The target was an HTH iclR-type domain-containing protein from Rhodobacterales.

Target sequence: MNDIRARLDGVRREIEKLKAQESLLLDMLDETPAPKQVRAAKGSVKTTVLDLLDEVGRSGLNAATAVDLAKEKGIDLERGSVSSLLSRLKTDGIVTYDGSAYRLKKFTEMPGITPLRTSSDRSF

Starting minibinder sequence: MKKKLSYEEAIKKLKEILKNKEEGLKEFEKLAKDQDLSKSQIKKAKGAKTSKEYKDVIRDVGVELAELNGINVDIMEKAIKELEKES

Structure prediction before any mutation:
């Protein structure tokens, strides 16, 4: 009897249909296209984490902070994936690790190469 | 609440997890629950079809575990690499 398998297939198709409807409605609202960000996990995690590293600058981050910051931007990152990525970026020399946080290598030193934006650093 | 593991405690747990997959998964599931490890780590470990895949998952777990427990990630990674040679 293939009844359970047929029911499962029907449920999967209904879920896909509802996701398509959701995507259409979100597009009508002109908000972030939801399914594309979820689908780009292979390159999207790395790109997202690198963007967050650039954003926090010399403050640095760890995986927990990166997940929190990404979630504020509407991006769900898995902490384990972020932890592994940060470690690999460290091994590759793209980030530095100080024993508690990761930073892009360019923020490990003073930004003497591009020093033009220091005047608005009054809020700590 | 979870208590923090020392480096030695963490290494001991990872060593048990690396001994063999069947016994290691029991210890791993307990560790993952106690430390609130990412749920996908358990799924990846159960789905690992080769010893290499399993060891790769445990290395990723070791990094996450070190971060959660305030252990230096560089030290943890080196220790796990040594454990992999022993297993």
């Amino acid at each position: 009897m293939n009844d359970i398998r047929a029911r499962l297939d029907g449920v999967r198709r209904e879920i896909e249909k509802l996701k398509a409807q959701e995507s259409l409605l979100l597009d009508m609202l002109d908000e972030t296209p939801a399914p594309k960000q979820v689908r780009a996990a292979k390159g999207s995690v790395k790109t997202t984490v690198l963007d967050l590293l650039d954003e926090v600058g010399r403050s640095g981050l760890n995986a927990a902070t990166a997940v929190d910051l990404a979630k504020e931007k509407g991006i769900d990152l898995e902490r384990g994936s972020v932890s592994s990525l940060l470690s690999r970026l460290k091994t590759d020399g793209i980030v530095t690790y100080d024993g508690s946080a990761y930073r892009l290598k360019k923020f490990t030193e003073m930004p003497g190469i591009t020093p033009l934006r220091t005047s608005s650093d009054r809020s700590f | 609440m979870k208590k923090k593991l020392s480096y030695e405690e963490a290494i001991k747990k990872l060593k048990e997890i690396l001994k063999n997959k069947e016994e290691g998964l029991k210890e791993f599931e307990k560790l993952a629950k106690d430390q609130d490890l990412s749920k996908s780590q358990i799924k990846k470990a159960k789905g690992a079809k080769t010893s290499k895949e399993y060891k790769d998952v445990i290395r990723d777990v070791g990094v996450e575990l070190a971060e959660l427990n305030g252990i230096n990630v560089d030290i943890m990674e080196k220790a796990i690499k040594e454990l992999e040679k022993e297993s």

All structures and effects on binding were predicted by computation, and none was measured experimentally.

The first design introduced L37E+K44R into the binder and ranked far lower than the start. Binder L37, in a loop, had only grazed target R79, and K44 in helix 3 had made no steady contact. Although a glutamate might have been expected to suit a nearby arginine, the variant could not be placed reliably on the target, a result the earlier contacts did not explain.

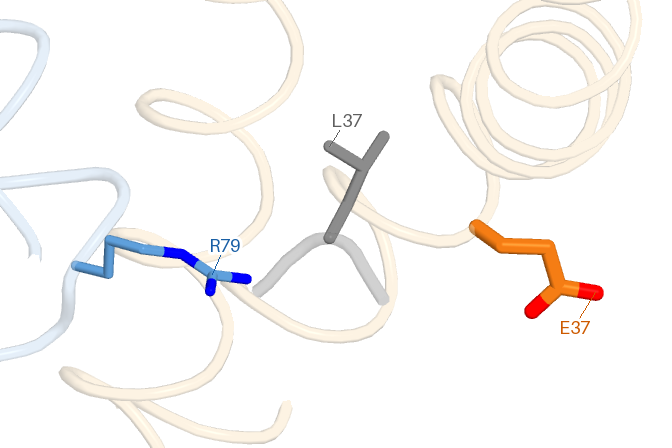
Binder change L37E and target R79, with the old side chain in gray, the new one in orange and the target in blue. Dashes in these pictures mark polar contacts in a single prediction; a bond that most other predictions lack is treated as absent in the text.

With D60Y+N72Y+D74W, predicted affinity fell sharply. Binder D60 in helix 4 had hydrogen-bonded to target S84 and formed a salt bridge with R88. Binder D74 in helix 5 had paired with target K90 and rested against Y97, while loop residue N72 lay at the edge of the interface. Bulky aromatic side chains could not replace those charge pairs, which may be why no dependable binding mode emerged.

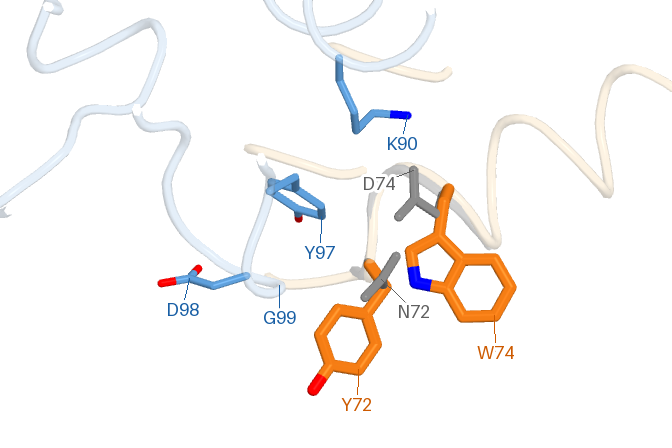
Binder changes D74W+N72Y with target K90, Y97, D98 and G99.

The predicted effect of S38Y+E67A+L68D was strongly negative. Binder loop residue S38 had lain against target E78 and hydrogen-bonded to the G80 backbone. In helix 4, E67 had hydrogen-bonded to target S83, and L68 had leaned on target R79. The new complex was poorly defined, and crowding by tyrosine, loss of the glutamate's hydrogen bond or loss of leucine packing could each have contributed.

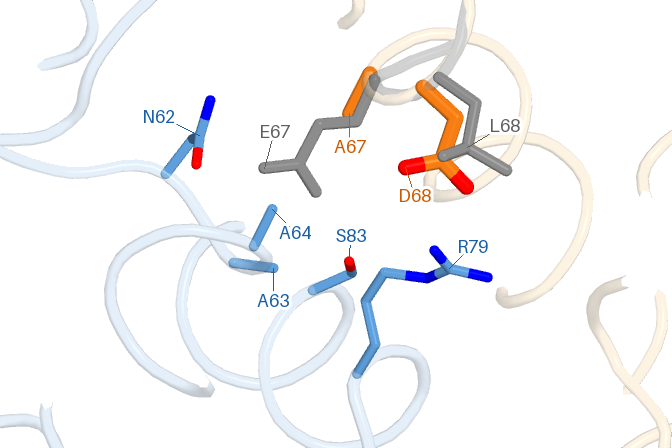
Binder changes E67A+L68D with target N62, A63, A64, R79 and S83.

D74E+E77Y, both in helix 5, also ranked far below the start. Binder D74 and E77 had each formed a salt bridge with target K90, and E77 had hydrogen-bonded to target S87. Lengthening one acid while replacing the other with a ring may have disturbed the fit around K90, although the modelled arrangement was too uncertain to show this.

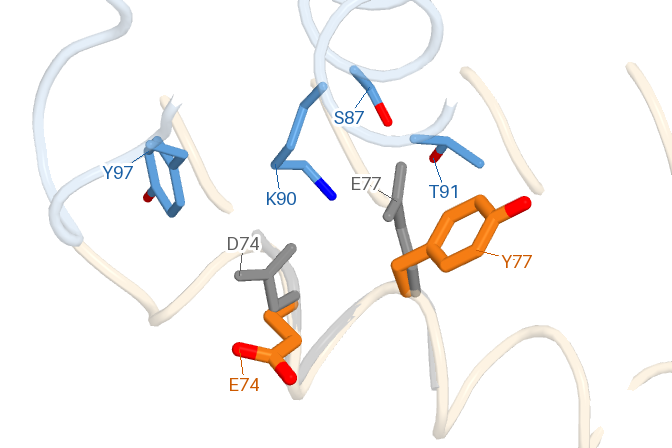
Binder changes D74E+E77Y with target S87, K90, T91 and Y97.

L37K+Q41E+V73I made the modelled interaction much weaker. Binder V73 in helix 5 had met target Y97 through both packing and a backbone hydrogen bond, whereas L37 and helix 3 residue Q41 had only brushed target R79 and G80, respectively. No trustworthy placement was found. Repulsion between the new lysine and R79 was one possible cause, and extra bulk beside Y97 another.

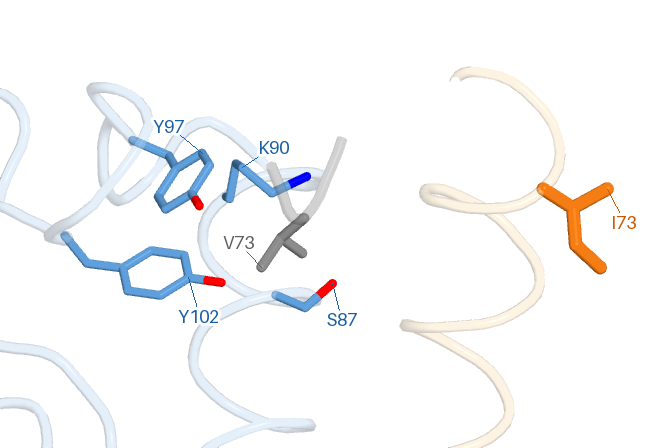
Binder change V73I with target S87, K90, Y97 and Y102.

After S38L+I71V+E77S, predicted affinity dropped steeply, and the starting sequence remained the running best. In the binder, leucine removed the small polar side chain beside target G80, and serine removed the charge that had paired with target K90. Loop residue I71 had been only marginally in contact with target Y97. Without a reliable structure, the effects of these changes could not be traced.

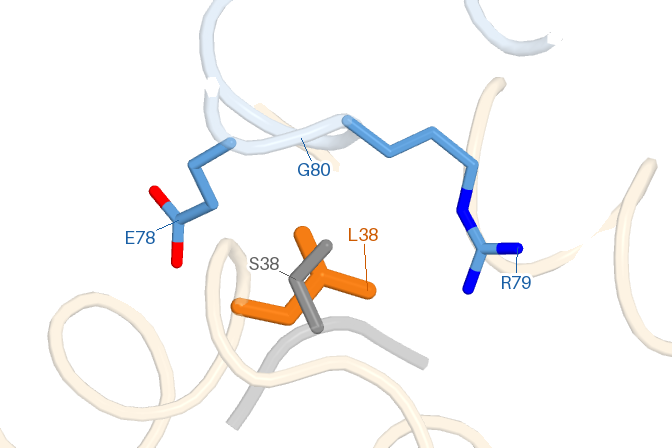
Binder change S38L with target E78, R79 and G80.

E23K+F28M+E84I ranked higher and became the running best. None of these binder positions, 23 and 28 in helix 2 and 84 in helix 5, touched the target steadily before or after. Elsewhere, binder S38 exchanged its packing against target E78 for a hydrogen bond, and binder S40 lost its backbone hydrogen bond to the same residue. An indirect effect on the binder's helices was plausible, but the contacts gave no clear explanation.

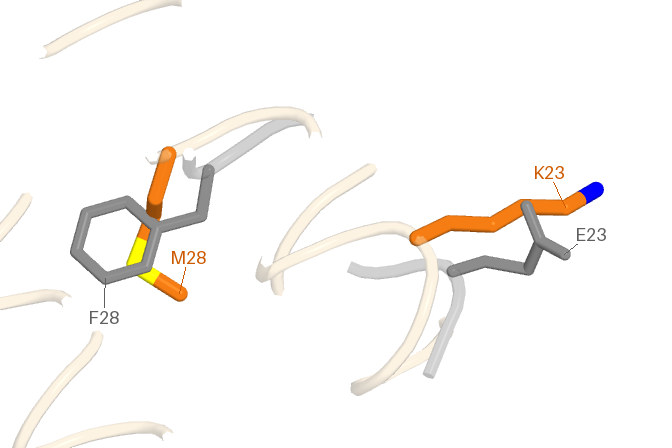
Binder changes E23K+F28M, with no target residue near enough to be drawn.

Adding E64A+E77Y to that design had a large negative predicted effect. Binder E64 in helix 4 had lain only loosely against target R79, G80 and S83 in the running best, while E77 still engaged target S87 and K90. The variant had no well-defined position on the target, perhaps because it lost acidic groups facing a basic surface or because tyrosine fitted poorly at position 77.

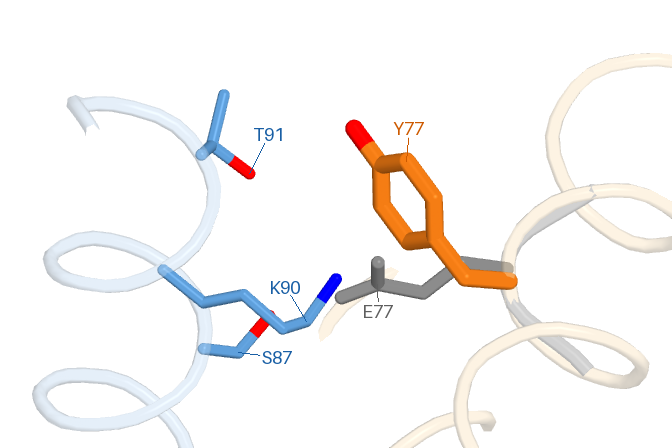
Binder change E77Y with target S87, K90 and T91.

The modelled interaction became far weaker with E64I+V73F+D74E. These changes removed the binder's acid near target R79 and enlarged both of the helix 5 residues that had rested on target Y97. A close fit around that tyrosine might have left little room for larger side chains, but the resulting complex was too uncertain to confirm it.

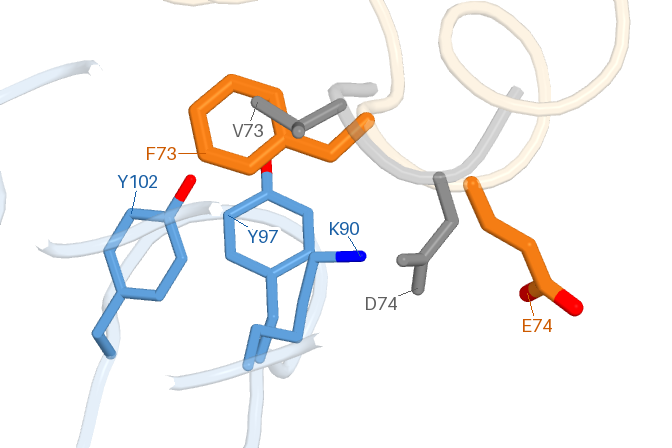
Binder changes V73F+D74E with target K90, Y97 and Y102.

R59L+E67Q+D74W ranked far lower than the running best. Binder R59 in helix 4 had no steady partner at this stage, and E67 had hydrogen-bonded to target S83 and Y102. Glutamine could in principle have kept such bonds, whereas tryptophan at position 74 could not keep the salt bridge to target K90. That loss was a reasonable suspect, though no credible binding geometry was obtained.

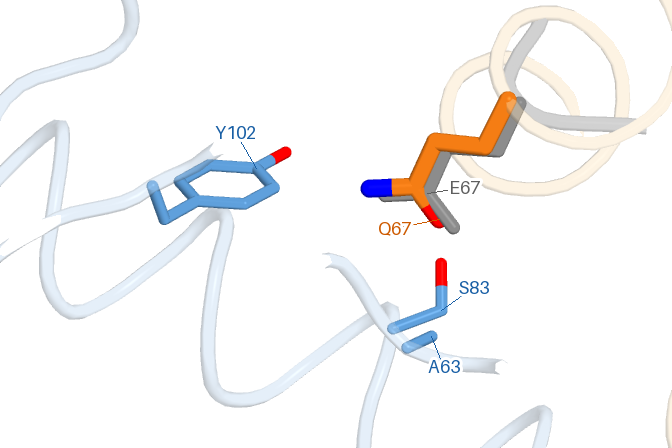
Binder change E67Q with target A63, S83 and Y102.

With K2F+L25I+Q41F, predicted affinity rose, and all three changes were carried forward. Binder Q41 had only skimmed target G80 and S84, but F41 settled against G80, and binder loop residue D36 gained a salt bridge to target R79. Glycine leaves the backbone exposed, which may have offered the ring a suitable surface. Binder positions 2 and 25 made no steady target contact, although indirect contributions could not be excluded.

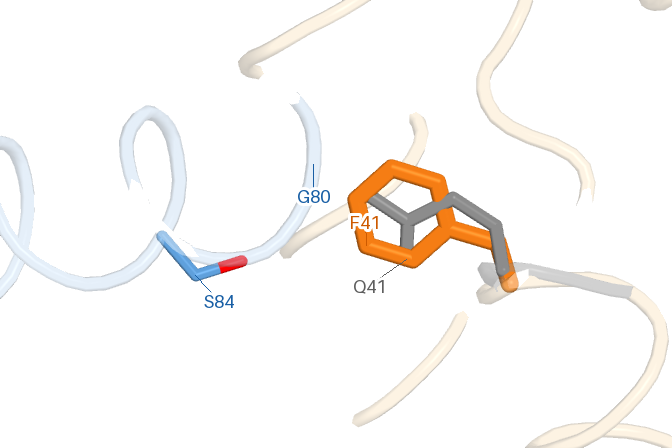
Binder change Q41F with target G80 and S84.

I71Y+N72D+V73I weakened the modelled interaction greatly. Binder loop positions 71 and 72 lost their light contact with the target, and I73 still lay against target Y97 but without the backbone hydrogen bond. Binder S38 switched a hydrogen bond from target E78 to R79, and binder S40 gained packing against E78. Binder E77 lost its bond to target S87, and R59 approached the like-charged target R88. Such scattered differences suggested that the whole binder had shifted.

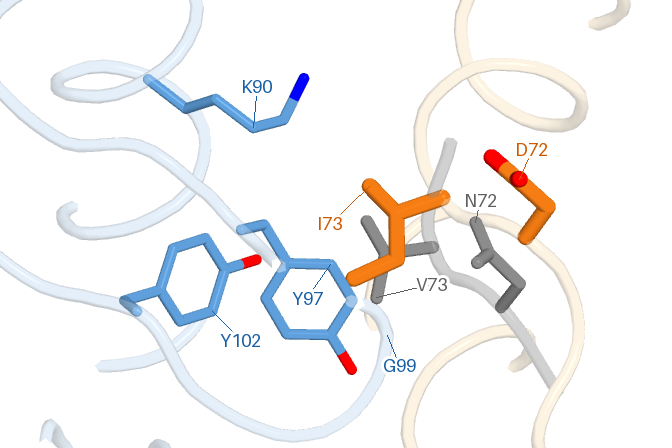
Binder changes N72D+V73I with target K90, Y97, G99 and Y102.

For D36N+E64D+E67K, the predicted effect was strongly negative. In the running best, binder D36 and E64 both formed salt bridges with target R79. E64 also hydrogen-bonded to the target's G80 backbone and lay against S83, the partner of binder E67. Neutralizing one acid, shortening another and reversing the charge of the third probably spoiled this polar network, and the binder could no longer be positioned with confidence.

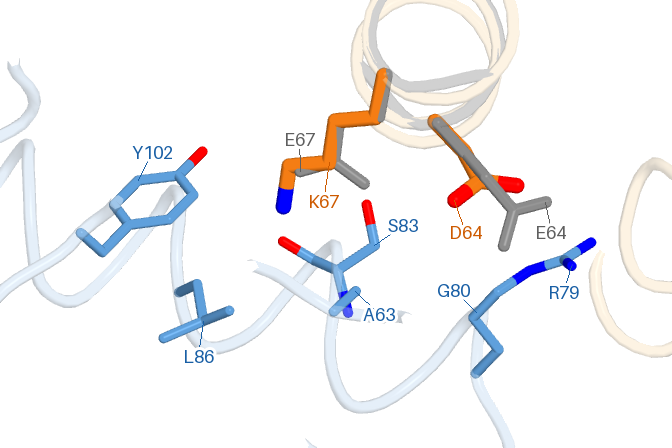
Binder changes E64D+E67K with target A63, R79, G80, S83, L86 and Y102.

M1G+E77L raised predicted affinity and gave the new running best. Binder position 1 made no steady contact in either form. L77 gave up the glutamate's bonds to target S87 and K90 and only grazed K90, while binder R59 gained hydrogen bonds to target S87 and T91 despite lying near the positive R88. Leucine may have let R59 take over at S87. The acid at position 77 was thus dispensable here, so its loss alone might not explain the earlier tyrosine and serine designs.

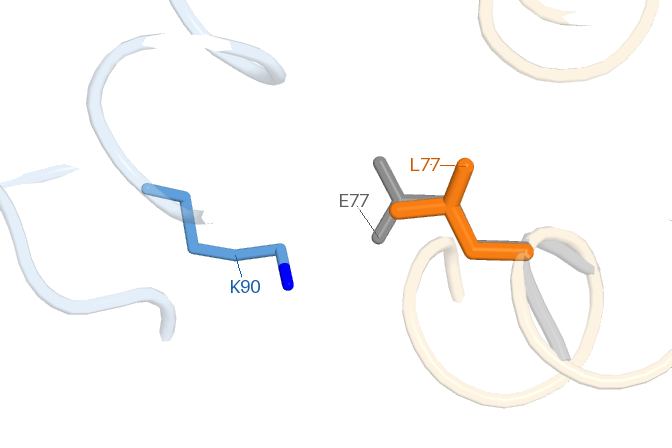
Binder change E77L with target K90.

E8D+N20D+K52D left the ranking essentially unchanged and was not kept. These binder positions, in helix 1, a loop and helix 4, had no persistent contact with the target in either design. Binder D56 gained a salt bridge to target R88, but this added charge pair brought no evident net benefit.

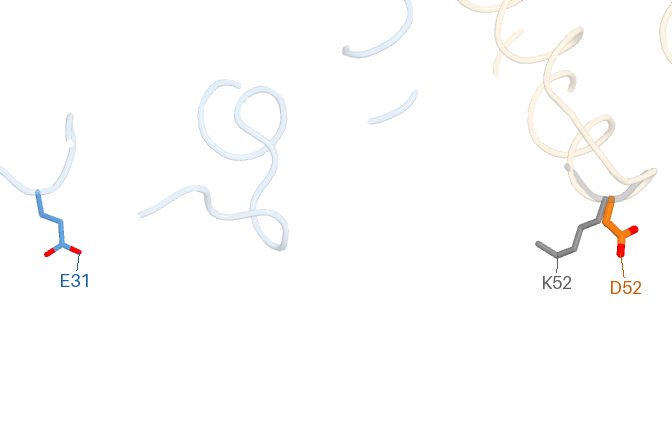
Binder change K52D with target E31.

Predicted affinity fell a long way with L37Y+E53Q+E67R. Binder L37 had made only a glancing contact with target R79, and E53 in helix 4 had no steady partner, whereas E67 had hydrogen-bonded to target S83. As with lysine earlier, a long positive side chain at position 67 may have suited this largely basic surface poorly, although the complex was too ill-defined to tell.

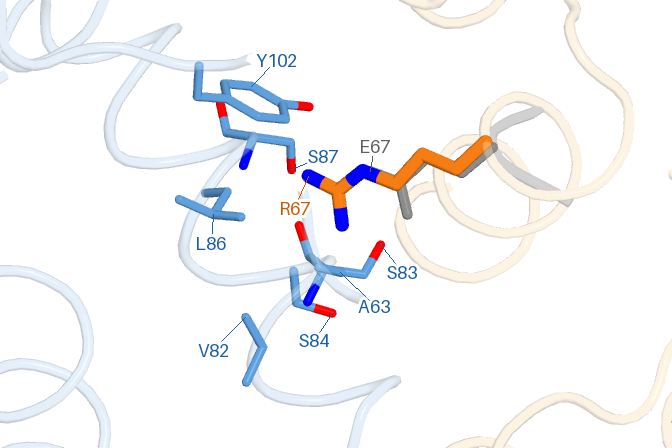
Binder change E67R with target A63, V82, S83, S84, L86, S87 and Y102.

G1M+F41H+V73I ranked lower than the running best. Binder H41 still rested on target G80, I73 kept both its packing and its backbone hydrogen bond with target Y97, and position 1 remained without a steady contact. The contacts therefore did not account for the decline, which might have reflected the more polar ring or a subtly poorer fit of isoleucine.

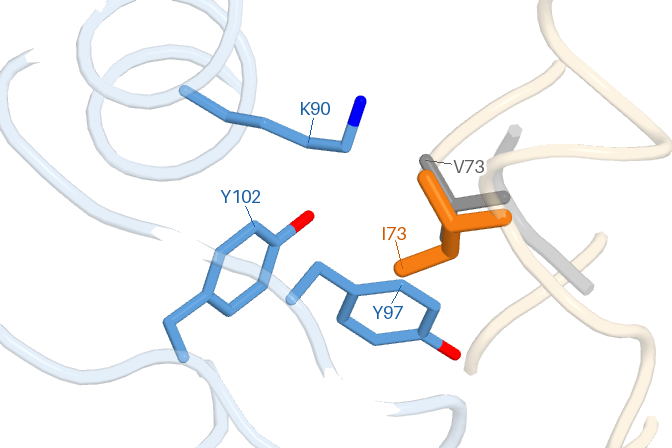
Binder change V73I with target K90, Y97 and Y102.

V63P+V73I produced a much weaker modelled interaction. Binder P63 in helix 4 lay against target S87 as valine had, while I73 touched target K90 and Y97 but lost the backbone hydrogen bond. Binder E64 gained a backbone hydrogen bond to target S83, and E67 reached target N62 and A63. However, binder R59 lost its hydrogen bonds to target S87 and T91, as did D60 to target S84. Proline lacks a backbone amide hydrogen and may have distorted the helix carrying these residues.

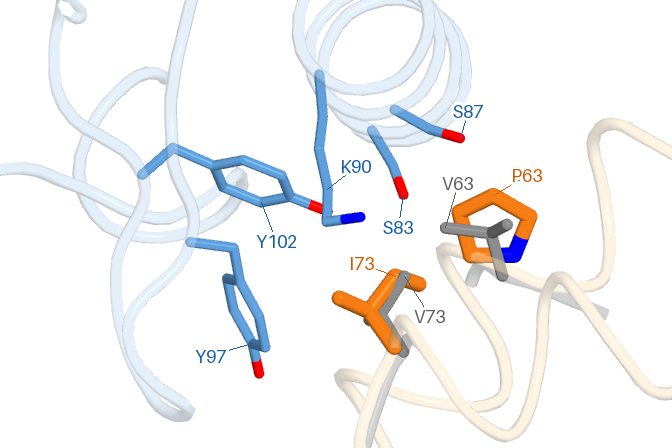
Binder changes V63P+V73I with target S83, S87, K90, Y97 and Y102.

The best design overall carried M1G+K2F+E23K+L25I+F28M+Q41F+E77L+E84I. It ranked far higher than the start, and its interface was predicted with confidence.

Final binder sequence: GFKKLSYEEAIKKLKEILKNKEKGIKEMEKLAKDQDLSKSFIKKAKGAKTSKEYKDVIRDVGVELAELNGINVDIMLKAIKELIKES

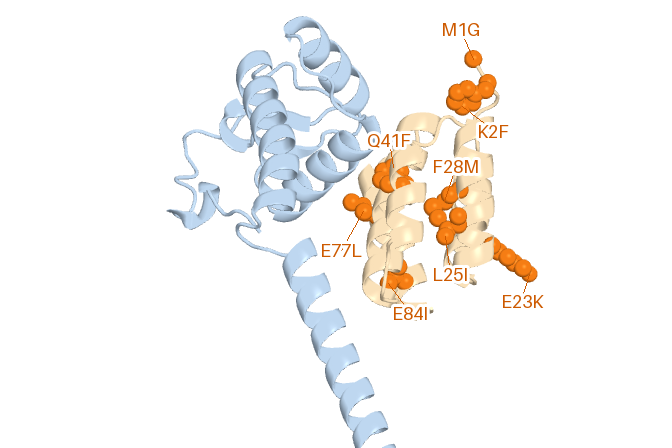
The whole final complex, with the target in pale blue, the binder in pale orange and the side chains that differ from the start as orange spheres.

Taken together, the predictions favored a binder that met the target's basic residues with acids: D36 and E64 for target R79, D60 for target R88, and D74 for target K90. Polar side chains completed this network, with binder S38 and S40 hydrogen-bonding to target E78, E67 to target S83, D60 to target S84, and R59 to target S87 and T91. The favored nonpolar contacts were phenylalanine at binder position 41 against target G80, valine at 63 against target S87, and valine at 73, whose backbone also bonded to target Y97. Leucine was acceptable at position 77 when R59 engaged S87, and changes away from the interface also appeared to matter.

Because every design combined several changes, each positional preference remained an inference. Within that limit, the predictions argued against replacing the binder's acids at 36, 60, 64, 67 or 74, even with close relatives, and against bulky residues at 38, tyrosine at 77 or proline within helix 4. They likewise favored keeping position 73 compact, since every design that replaced its valine with isoleucine or phenylalanine ranked lower.